Client: The target is a cytidine deaminase from Bacillota: MATTEMIDLAIEVSKKAYVPYSHFPIGAVLLTKDGKIFTGVNVENASFGLTNCGERTAIFKAVSEGYQSFSELVVYGETEEPVSPCGACRQVMTEFMAPDALITLVAKDKSTKVMTLEELLPYSFRDLD
The starting nanobody, numbered sequentially along its chain, is: DVQLVESGGGLVNPGGSLRLSCAASGRTSDNRATGWFRQAPGKEREFVVAIGRGRPLPDAVSLEGRFTISRDNAKNTVYLQINSLRPEDTAVYYCASFILLEGYPGYRGLLNAYWGQGTLVTVSS

This is the structural model for those sequences.
């Protein structure tokens, strides 16, 4: 379960997001199984297909530093309901996180929705069987 | 709800070695780092080294090859091997269990920390 400190960190880092097109900052806090936290924010591009979500930013930072196993992810967005990750971010999560990993989605009023990765992307495309 | 007990401190000559132990009991949840901090007389407590589940963490204050951390999961114990001891290594060494924030090396980057009582290492001058 995400701590209040992790939620507050996701909110705080979201202020560093590069969002000139959507004006929707996303902050992400990723907990590794080694007890280290990585943060990420969305980084937009005028070519929207090149936009990188906050979730992926955190994951890619962690992977580039040699951490490939994650237990929890907190995602904050300034939304009325707990923010919903895009499909690309859900697919990237399945590469590095187990189906039972916890995803805490945080709305602008700090209300939360906690889901497992399996709930977010059921029957995901994981392996080339 | 994690209890940590350090041992292995003592008086050593310069150039000597010590192995500190940190035995954990109680709830030892996954997804935490275990590490060592030290506090020299008149100084702030500083981060030395930590180990996660699968690897040592690279955010240590000093990684000159003199300090090696290891884990024995069967004994629920983390070890700090200190080689080539110098008088400036004199300090109380603390074991801690915590979550480490990216970009916050040392004491200020800890979440949900549990601390041991400390063990004194004295390196004679």
């Amino acid at each position: 379960m995400a701590t209040t400190e992790m939620i507050d960190l996701a909110i705080e880092v979201s202020k560093k997001a590069y969002v000139p097109y959507s004006h929707f900052p996303i902050g992400a806090v990723l907990l590794t199984k080694d007890g280290k936290i990585f943060t990420g924010v969305n980084v937009e591009n005028a070519s929207f297909g090149l936009t990188n979500c906050g979730e992926r930013t955190a994951i890619f930072k962690a992977v580039s530093e040699g951490y490939q196993s994650f237990s929890e992810l907190v995602v904050y967005g300034e939304t009325e309901e707990p923010v919903s990750p895009c499909g690309a971010c859900r697919q990237v999560m399945t590469e590095f996180m187990a189906p039972d990993a916890l995803i805490t989605l945080v709305a602008k009023d700090k209300s939360t929705k906690v889901m497992t990765l399996e709930e977010l992307l059921p029957y995901s495309f994981r392996d080339l069987d | 709800d994690v209890q940590l007990v350090e041992s292995g401190g003592g008086l050593v000559n310069p150039g000597g070695s010590l192995r500190l132990s940190c035995a954990a009991s109680g709830r030892t949840s996954d997804n935490r780092a275990t590490g060592w901090f030290r506090q020299a007389p008149g100084k702030e407590r500083e981060f030395v080294v930590a180990i996660g589940r699968g690897r040592p963490l690279p955010d240590a204050v000093s990684l000159e090859g003199r300090f090696t951390i290891s884990r024995d999961n069967a004994k629920n114990t983390v070890y700090l091997q200190i080689n080539s001891l110098r008088p400036e290594d004199t300090a109380v060494y603390y074991c801690a269990s915590f979550i480490l924030l990216e970009g916050y090396p040392g004491y200020r980057g800890l979440l949900n920390a549990y601390w041991g009582q400390g063990t004194l290492v004295t390196v004679s001058s």

Consultant: All structures and binding changes here are computed predictions, not measurements.

Client: The first step is R32K+G52L. Binder R32, in CDR1, grazes target D34 and G35, while G52, in CDR2, grazes D34. Does this give better predicted affinity than the starting design has?

Consultant: No, far poorer, and no reliable binding arrangement emerges. Leucine may crowd a spot that suits glycine, though the lysine could also be responsible. The starting sequence remains the working design.

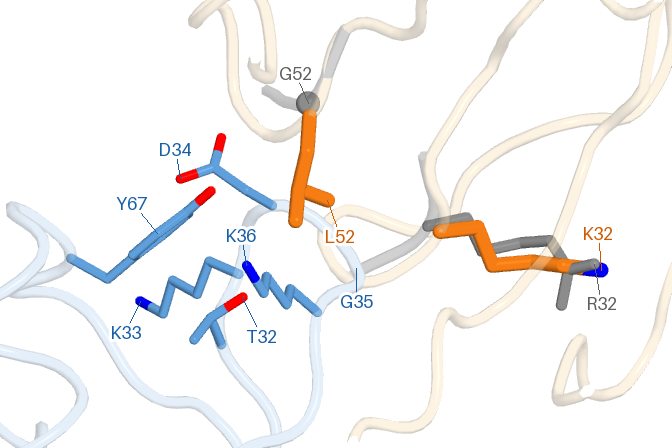
R32K+G52L overlaid on the earlier pose near target D34 and G35, with old side chains gray, new ones orange and target residues blue. Throughout, dashed lines are the polar contacts of just the one model drawn; the discussion ignores those that don't recur across predictions.

Client: Next is L101A+E102A, in CDR3. L101 rests against target I37. E102 pairs backbones with I37, contacts F38, hydrogen-bonds to the T39 backbone and forms a salt bridge with K61. Does the binder now bind more or less avidly?

Consultant: Far less avidly, the prediction says, with no dependable pose. Alanine can still make backbone bonds, so the likely cost is the side-chain packing and charge that support them along this target strand.

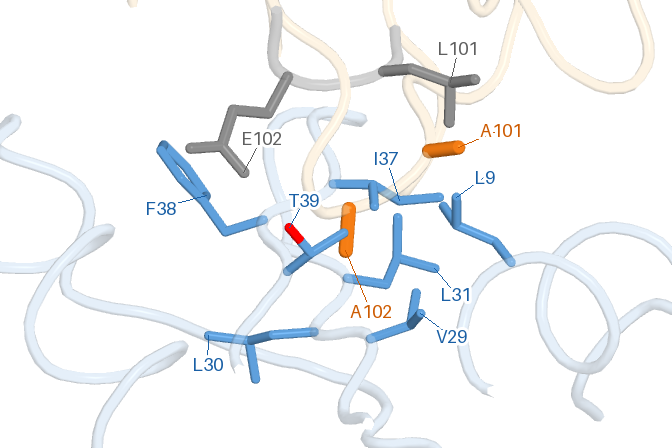
L101A+E102A overlaid on the earlier pose beside target L9, I37, F38 and T39.

Client: In CDR2, R55 hydrogen-bonds to the backbone of target G66; in CDR3, I99 lies against target I37. Does R55I+I99K reduce binding?

Consultant: Yes, predicted binding drops sharply, and the complex is uncertain. Isoleucine cannot supply arginine's side-chain hydrogen bond, and lysine brings charge to a hydrophobic contact. Either could explain it.

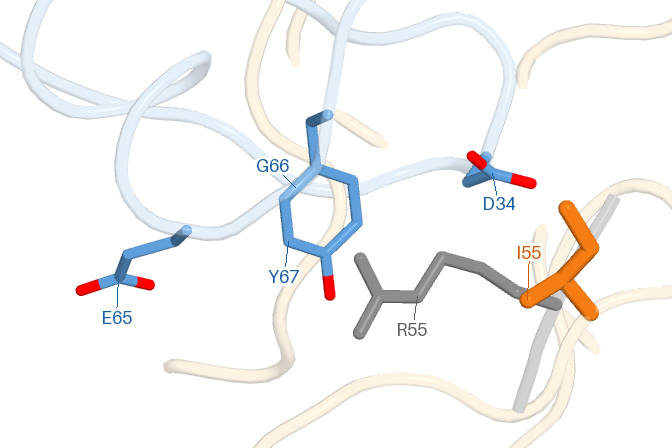
R55I overlaid on the earlier pose near target D34, G66 and Y67.

Client: Binder N31, in CDR1, touches target K33 and hydrogen-bonds to S71, while binder G52 skims target D34. What is the effect of N31H+G52R?

Consultant: Negative, and strongly so in the prediction. No convincing pose appears. Both failed pairs involving G52 enlarge it, which hints at limited room, although histidine might also disrupt the bond to S71.

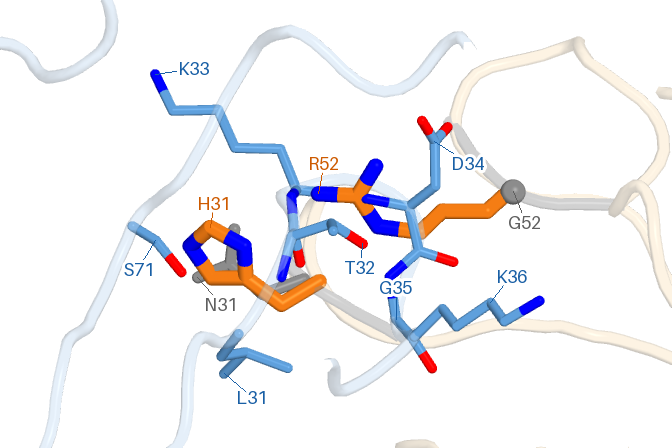
N31H+G52R overlaid on the earlier pose near target K33, D34 and S71.

Client: G54, in CDR2, makes only glancing contact with target D34, and binder I99 sits against target I37. Does G54T+I99L strengthen binding?

Consultant: Yes, predicted binding is much stronger, and this becomes the working design. T54 nestles against D34 and hydrogen-bonds to it through both backbone and side chain. L99 keeps I37 and reaches M6 on a target helix. Binder L101 also gains target L9, while E102 loses its bond to target T39. A hydroxyl suits aspartate, and leucine's shape may fit the hydrophobic patch better, but their contributions cannot be separated.

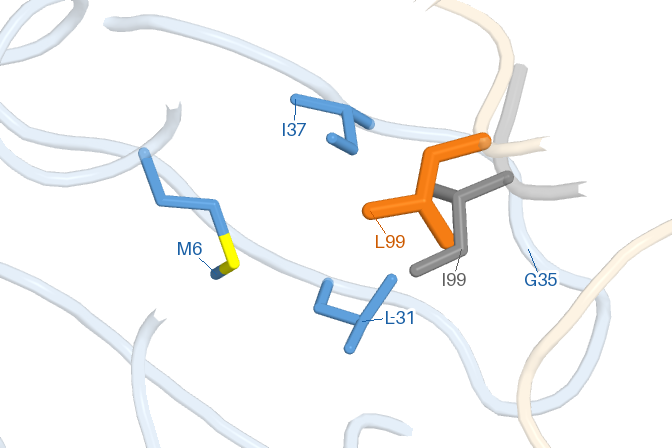
I99L beside target M6, L31, G35 and I37.

Client: Binder N31 now touches target K33 and S71 and pairs backbones with G35. R53, in CDR2, lies against target K33, a like charge, and bonds to D34 through its backbone. How would you categorise N31S+R53K?

Consultant: Affinity-enhancing, by prediction, so both substitutions carry forward. S31 contacts target L31 and K33 and hydrogen-bonds to S71, without the G35 bond. K53 keeps the D34 bond and no longer sits against K33. Less repulsion may help, as may serine's compact fit.

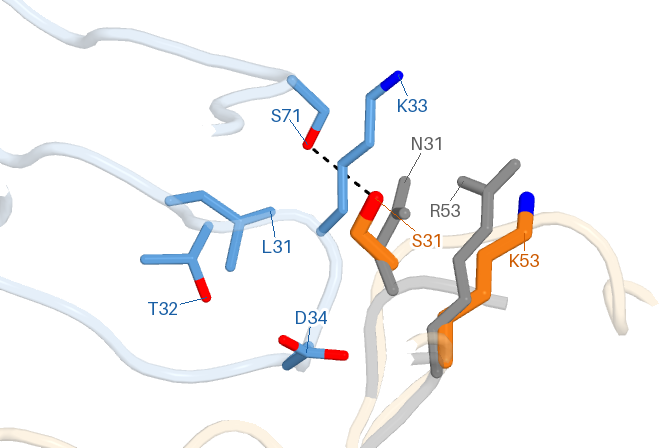
N31S+R53K near target L31, K33, D34 and S71.

Client: In CDR1, D30 has no lasting target contact, whereas S31 touches target L31 and K33 and bonds to S71. Does D30S+S31T give better affinity than the working design has?

Consultant: No, predicted affinity is far poorer. S30 makes no stable contact either, and T31 retains only K33. Binder R55 loses a salt bridge to target D34, and L99 loses target M6. Threonine's extra methyl may shift the loop, or D30 may matter indirectly.

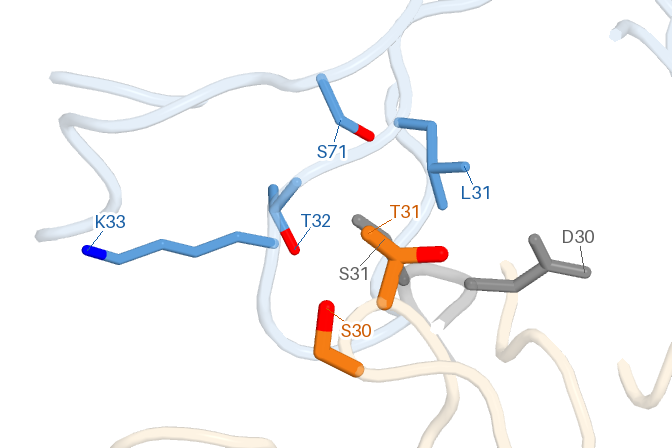
D30S+S31T near target L31, K33 and S71.

Client: What about S31T+K53W? Binder S31 has those same contacts, and the K53 backbone bonds to target D34. Is binding more or less avid?

Consultant: Less avid, the prediction suggests. T31 pairs backbones with target G35 and touches S71, but loses the S71 hydrogen bond and the L31 and K33 contacts. W53 keeps the D34 bond, and binder D59 gains a salt bridge to target K36. Both threonine variants lose serine's contact pattern, so branching may fit poorly, though tryptophan could contribute.

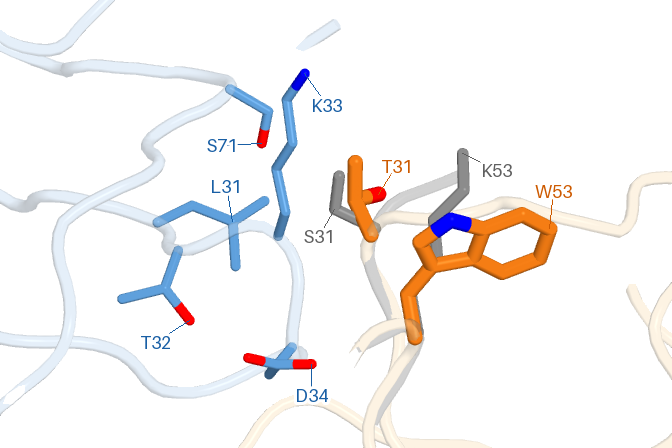
S31T+K53W near target L31, K33, D34 and S71.

Client: Binder A33, in CDR1, brushes target D34 and G35, and binder G52 brushes D34. Does A33P+G52S reduce binding?

Consultant: Yes, the predicted loss is large. P33 settles against G35, and S52 only skims target K33 and D34. Binder S31, L57 and L99 gain contacts, but K53 and T54 lose their hydrogen bonds to D34. Proline's rigidity, or even a small side chain at 52, may displace CDR2.

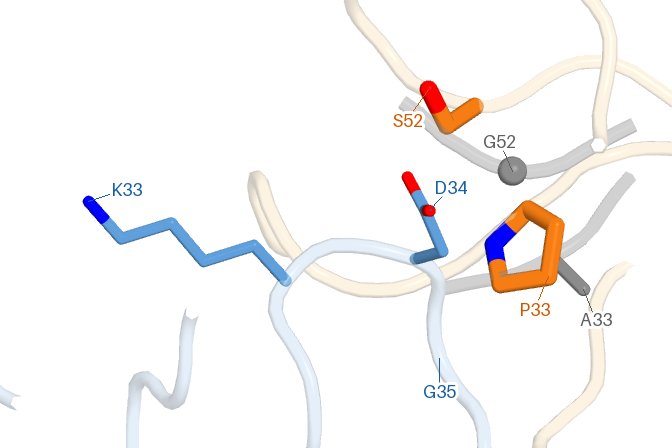
A33P+G52S beside target K33, D34 and G35.

Client: Further along CDR3, L111 lightly touches target L9 and I37, and N112 lightly touches T3 and E5. What does L111P+N112Y do to binding?

Consultant: The predicted effect is negative, heavily so, with no trustworthy pose. Such faint contacts do little to explain it. Proline may distort CDR3, or tyrosine may be too bulky beside the target's N-terminus.

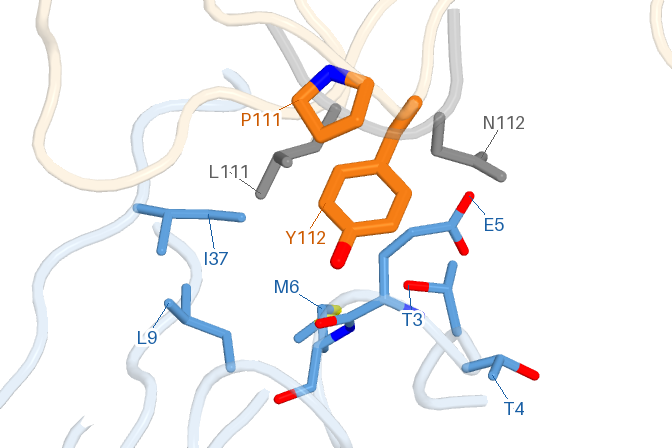
L111P+N112Y overlaid on the earlier pose near target T3, E5, L9 and I37.

Client: L57, in CDR2, grazes target D34 and Y67. L100, in CDR3, pairs backbones with target G35 and I37 and leans on K36. Does L57S+L100M strengthen binding?

Consultant: No, predicted binding gets much weaker. S57 has no persistent contact, and M100 keeps the backbone bonds but loses K36. These losses look small for such a drop; L57 may also help shape CDR2.

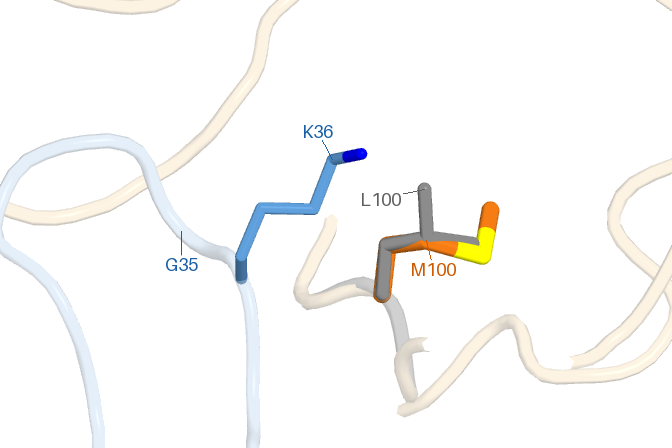
L100M beside target G35 and K36.

Client: Binder G52 still skims target D34. E102 now lies against target K36 and F38 and pairs backbones with I37. Which category fits G52L+E102K?

Consultant: Strongly affinity-reducing, as predicted, with no credible complex. Lysine at 102 would put positive charge beside target K36, a plausible source of repulsion. However, G52L also appears in an earlier failed pair, so the charge reversal may not be the cause.

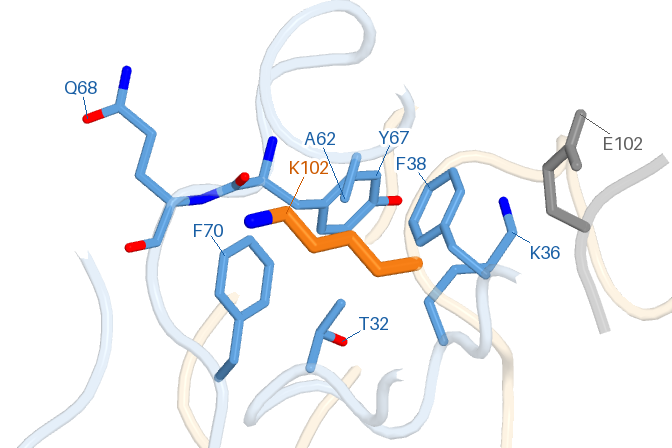
E102K overlaid on the earlier pose near target K36, F38 and Y67.

Client: Binder R55 now makes a backbone hydrogen bond and a salt bridge to target D34, bonds to the G66 backbone and touches Y67. L99 contacts target M6 and I37. Does R55G+L99I improve on the working design's affinity?

Consultant: No, predicted affinity is far poorer, and the pose is unresolved. The starting design has a defined interface with isoleucine at 99, so suspicion falls more on glycine, which removes the side chain linking two target loops.

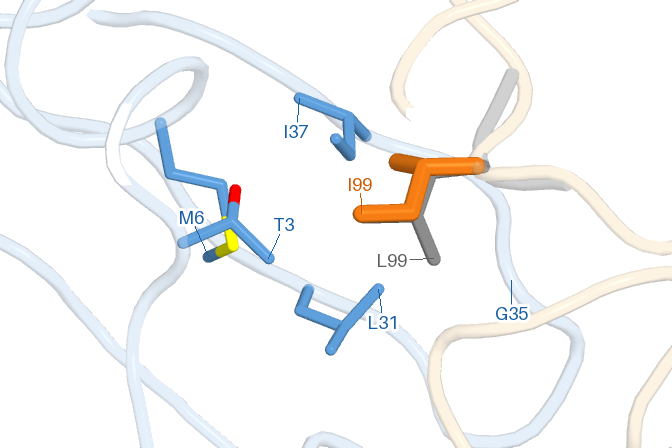
L99I overlaid on the earlier pose near target M6, L31 and I37.

Client: Binder L100 and E102 pair with the target strand at G35 and I37, and between them contact K36 and F38. After L100E+E102G, is binding more or less avid?

Consultant: Far less avid, the prediction indicates, without a well-defined pose. Moving the negative charge to 100 does not compensate. Glycine may loosen the paired backbone, while glutamate may pack less well than leucine.

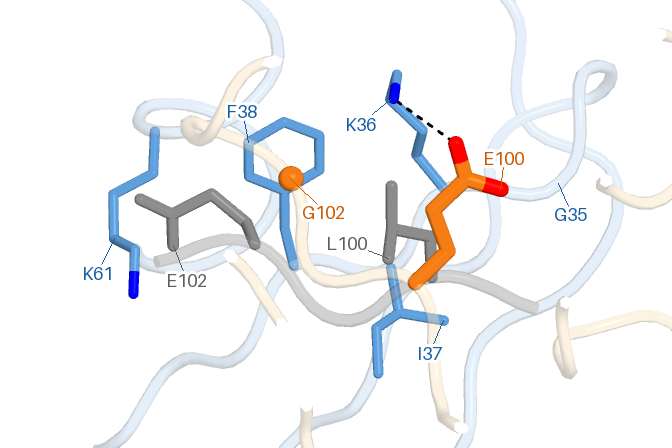
L100E+E102G near target G35, K36, I37 and F38.

Client: In CDR3, L101 touches target L9 and I37, while Y107 has no regular target contact. Does L101V+Y107E reduce binding?

Consultant: No, it increases predicted binding, and both substitutions join the working design. V101 keeps both contacts, and E107 stays off the interface. Binder D59 gains a salt bridge with target K36, L111 meets target E5, and the N112 backbone bonds to E5. Valine favors strand geometry and may settle CDR3, though an indirect effect of E107 is also possible.

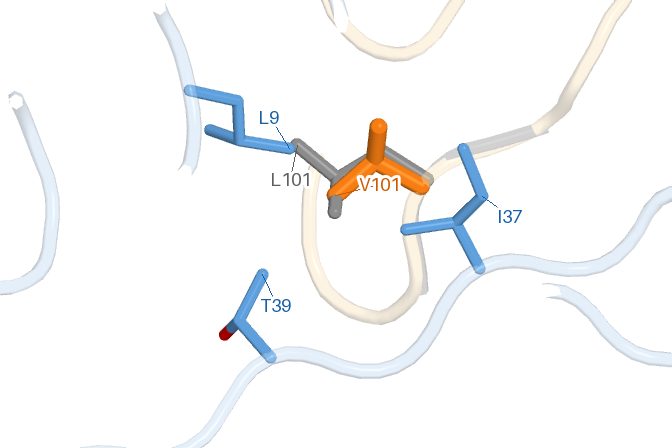
L101V beside target L9, I37 and T39.

Client: Binder S31 touches target L31 and K33 and bonds to S71. L100 pairs with target G35 and I37 and rests on K36. What is the effect of S31E+L100M?

Consultant: Neutral, by prediction, so the working design stays. E31 retains only K33, whose positive charge may offset the lost contacts. M100 preserves all of leucine's contacts, and binder L99 gains target G35. Methionine looks tolerable here, which points toward L57S in the earlier pair, although the backgrounds differ.

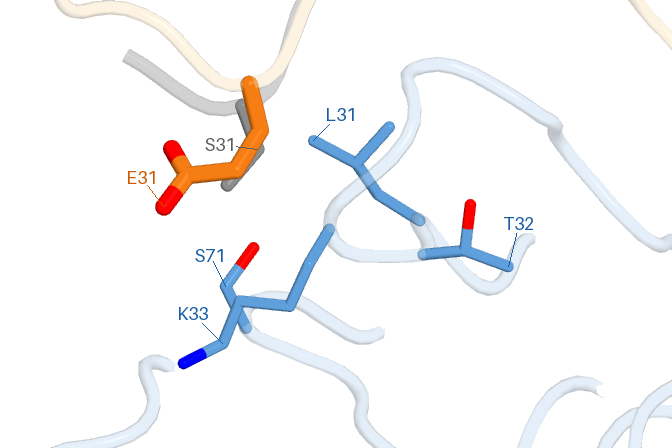
S31E near target L31, K33 and S71.

Client: Binder L57 brushes target D34 and Y67. N112 now touches target T3 and bonds through its backbone to E5. Does L57Q+N112S strengthen binding?

Consultant: No, predicted binding gets weaker. Q57 holds no steady contact, and S112 only grazes T3 and E5. Binder T54 gains target K33, but D59 loses its salt bridge to K36. Both polar replacements at 57 accompany losses, suggesting a role for leucine, though the loosened contact at 112 could matter too.

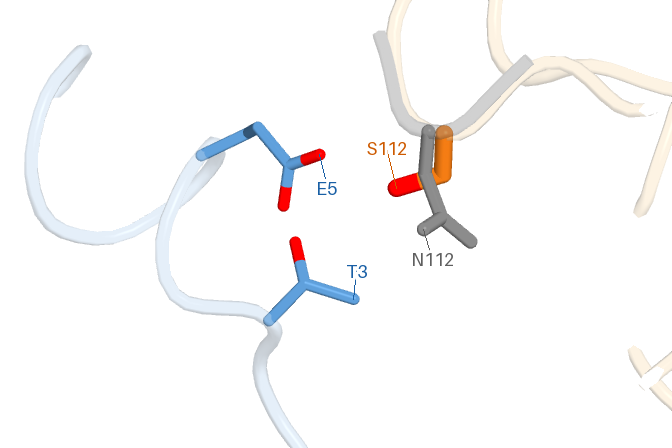
N112S beside target T3 and E5.

Client: Which design is best overall?

Consultant: The one carrying N31S+R53K+G54T+I99L+L101V+Y107E, with a confidently modelled interface and far better predicted binding than the start: DVQLVESGGGLVNPGGSLRLSCAASGRTSDSRATGWFRQAPGKEREFVVAIGKTRPLPDAVSLEGRFTISRDNAKNTVYLQINSLRPEDTAVYYCASFLLVEGYPGERGLLNAYWGQGTLVTVSS

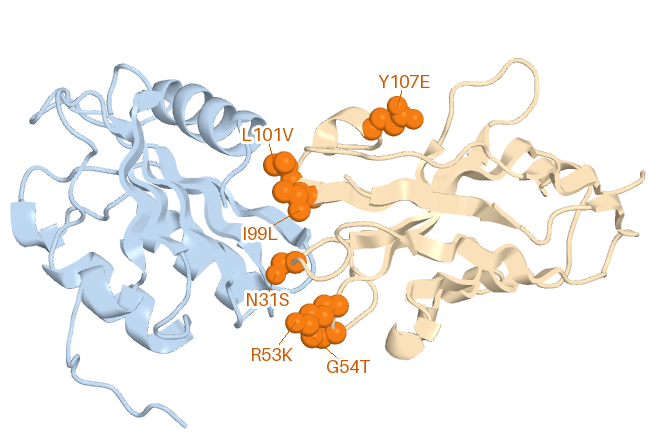
The whole final complex, with the target pale blue, the binder pale orange and side chains that differ from the start as orange spheres.

Client: What does this target want from a binder?

Consultant: The predictions favor a CDR3 that pairs backbones with target G35 and I37 through binder positions 100 and 102. Around that pairing, they favor leucine at 99 and valine at 101 against target M6, L9 and I37, leucine or perhaps methionine at 100, and acidic E102 and D59 beside target K36. Binder L111 and N112 extend the interface to the target's N-terminus.

In CDR2, they favor hydrogen bonds to target D34 from the K53, T54 and R55 backbones, supported by threonine's hydroxyl and arginine's positive charge, with binder P58 against target Y67. In CDR1, serine at 31 suits target S71, though glutamate seems tolerated.

They disfavor replacing binder G52, R55 or E102, and introducing threonine at 31, lysine at 99, polar residues at 57, or proline at 33 or 111. Because every substitution comes in a pair, these preferences for single positions remain inferences.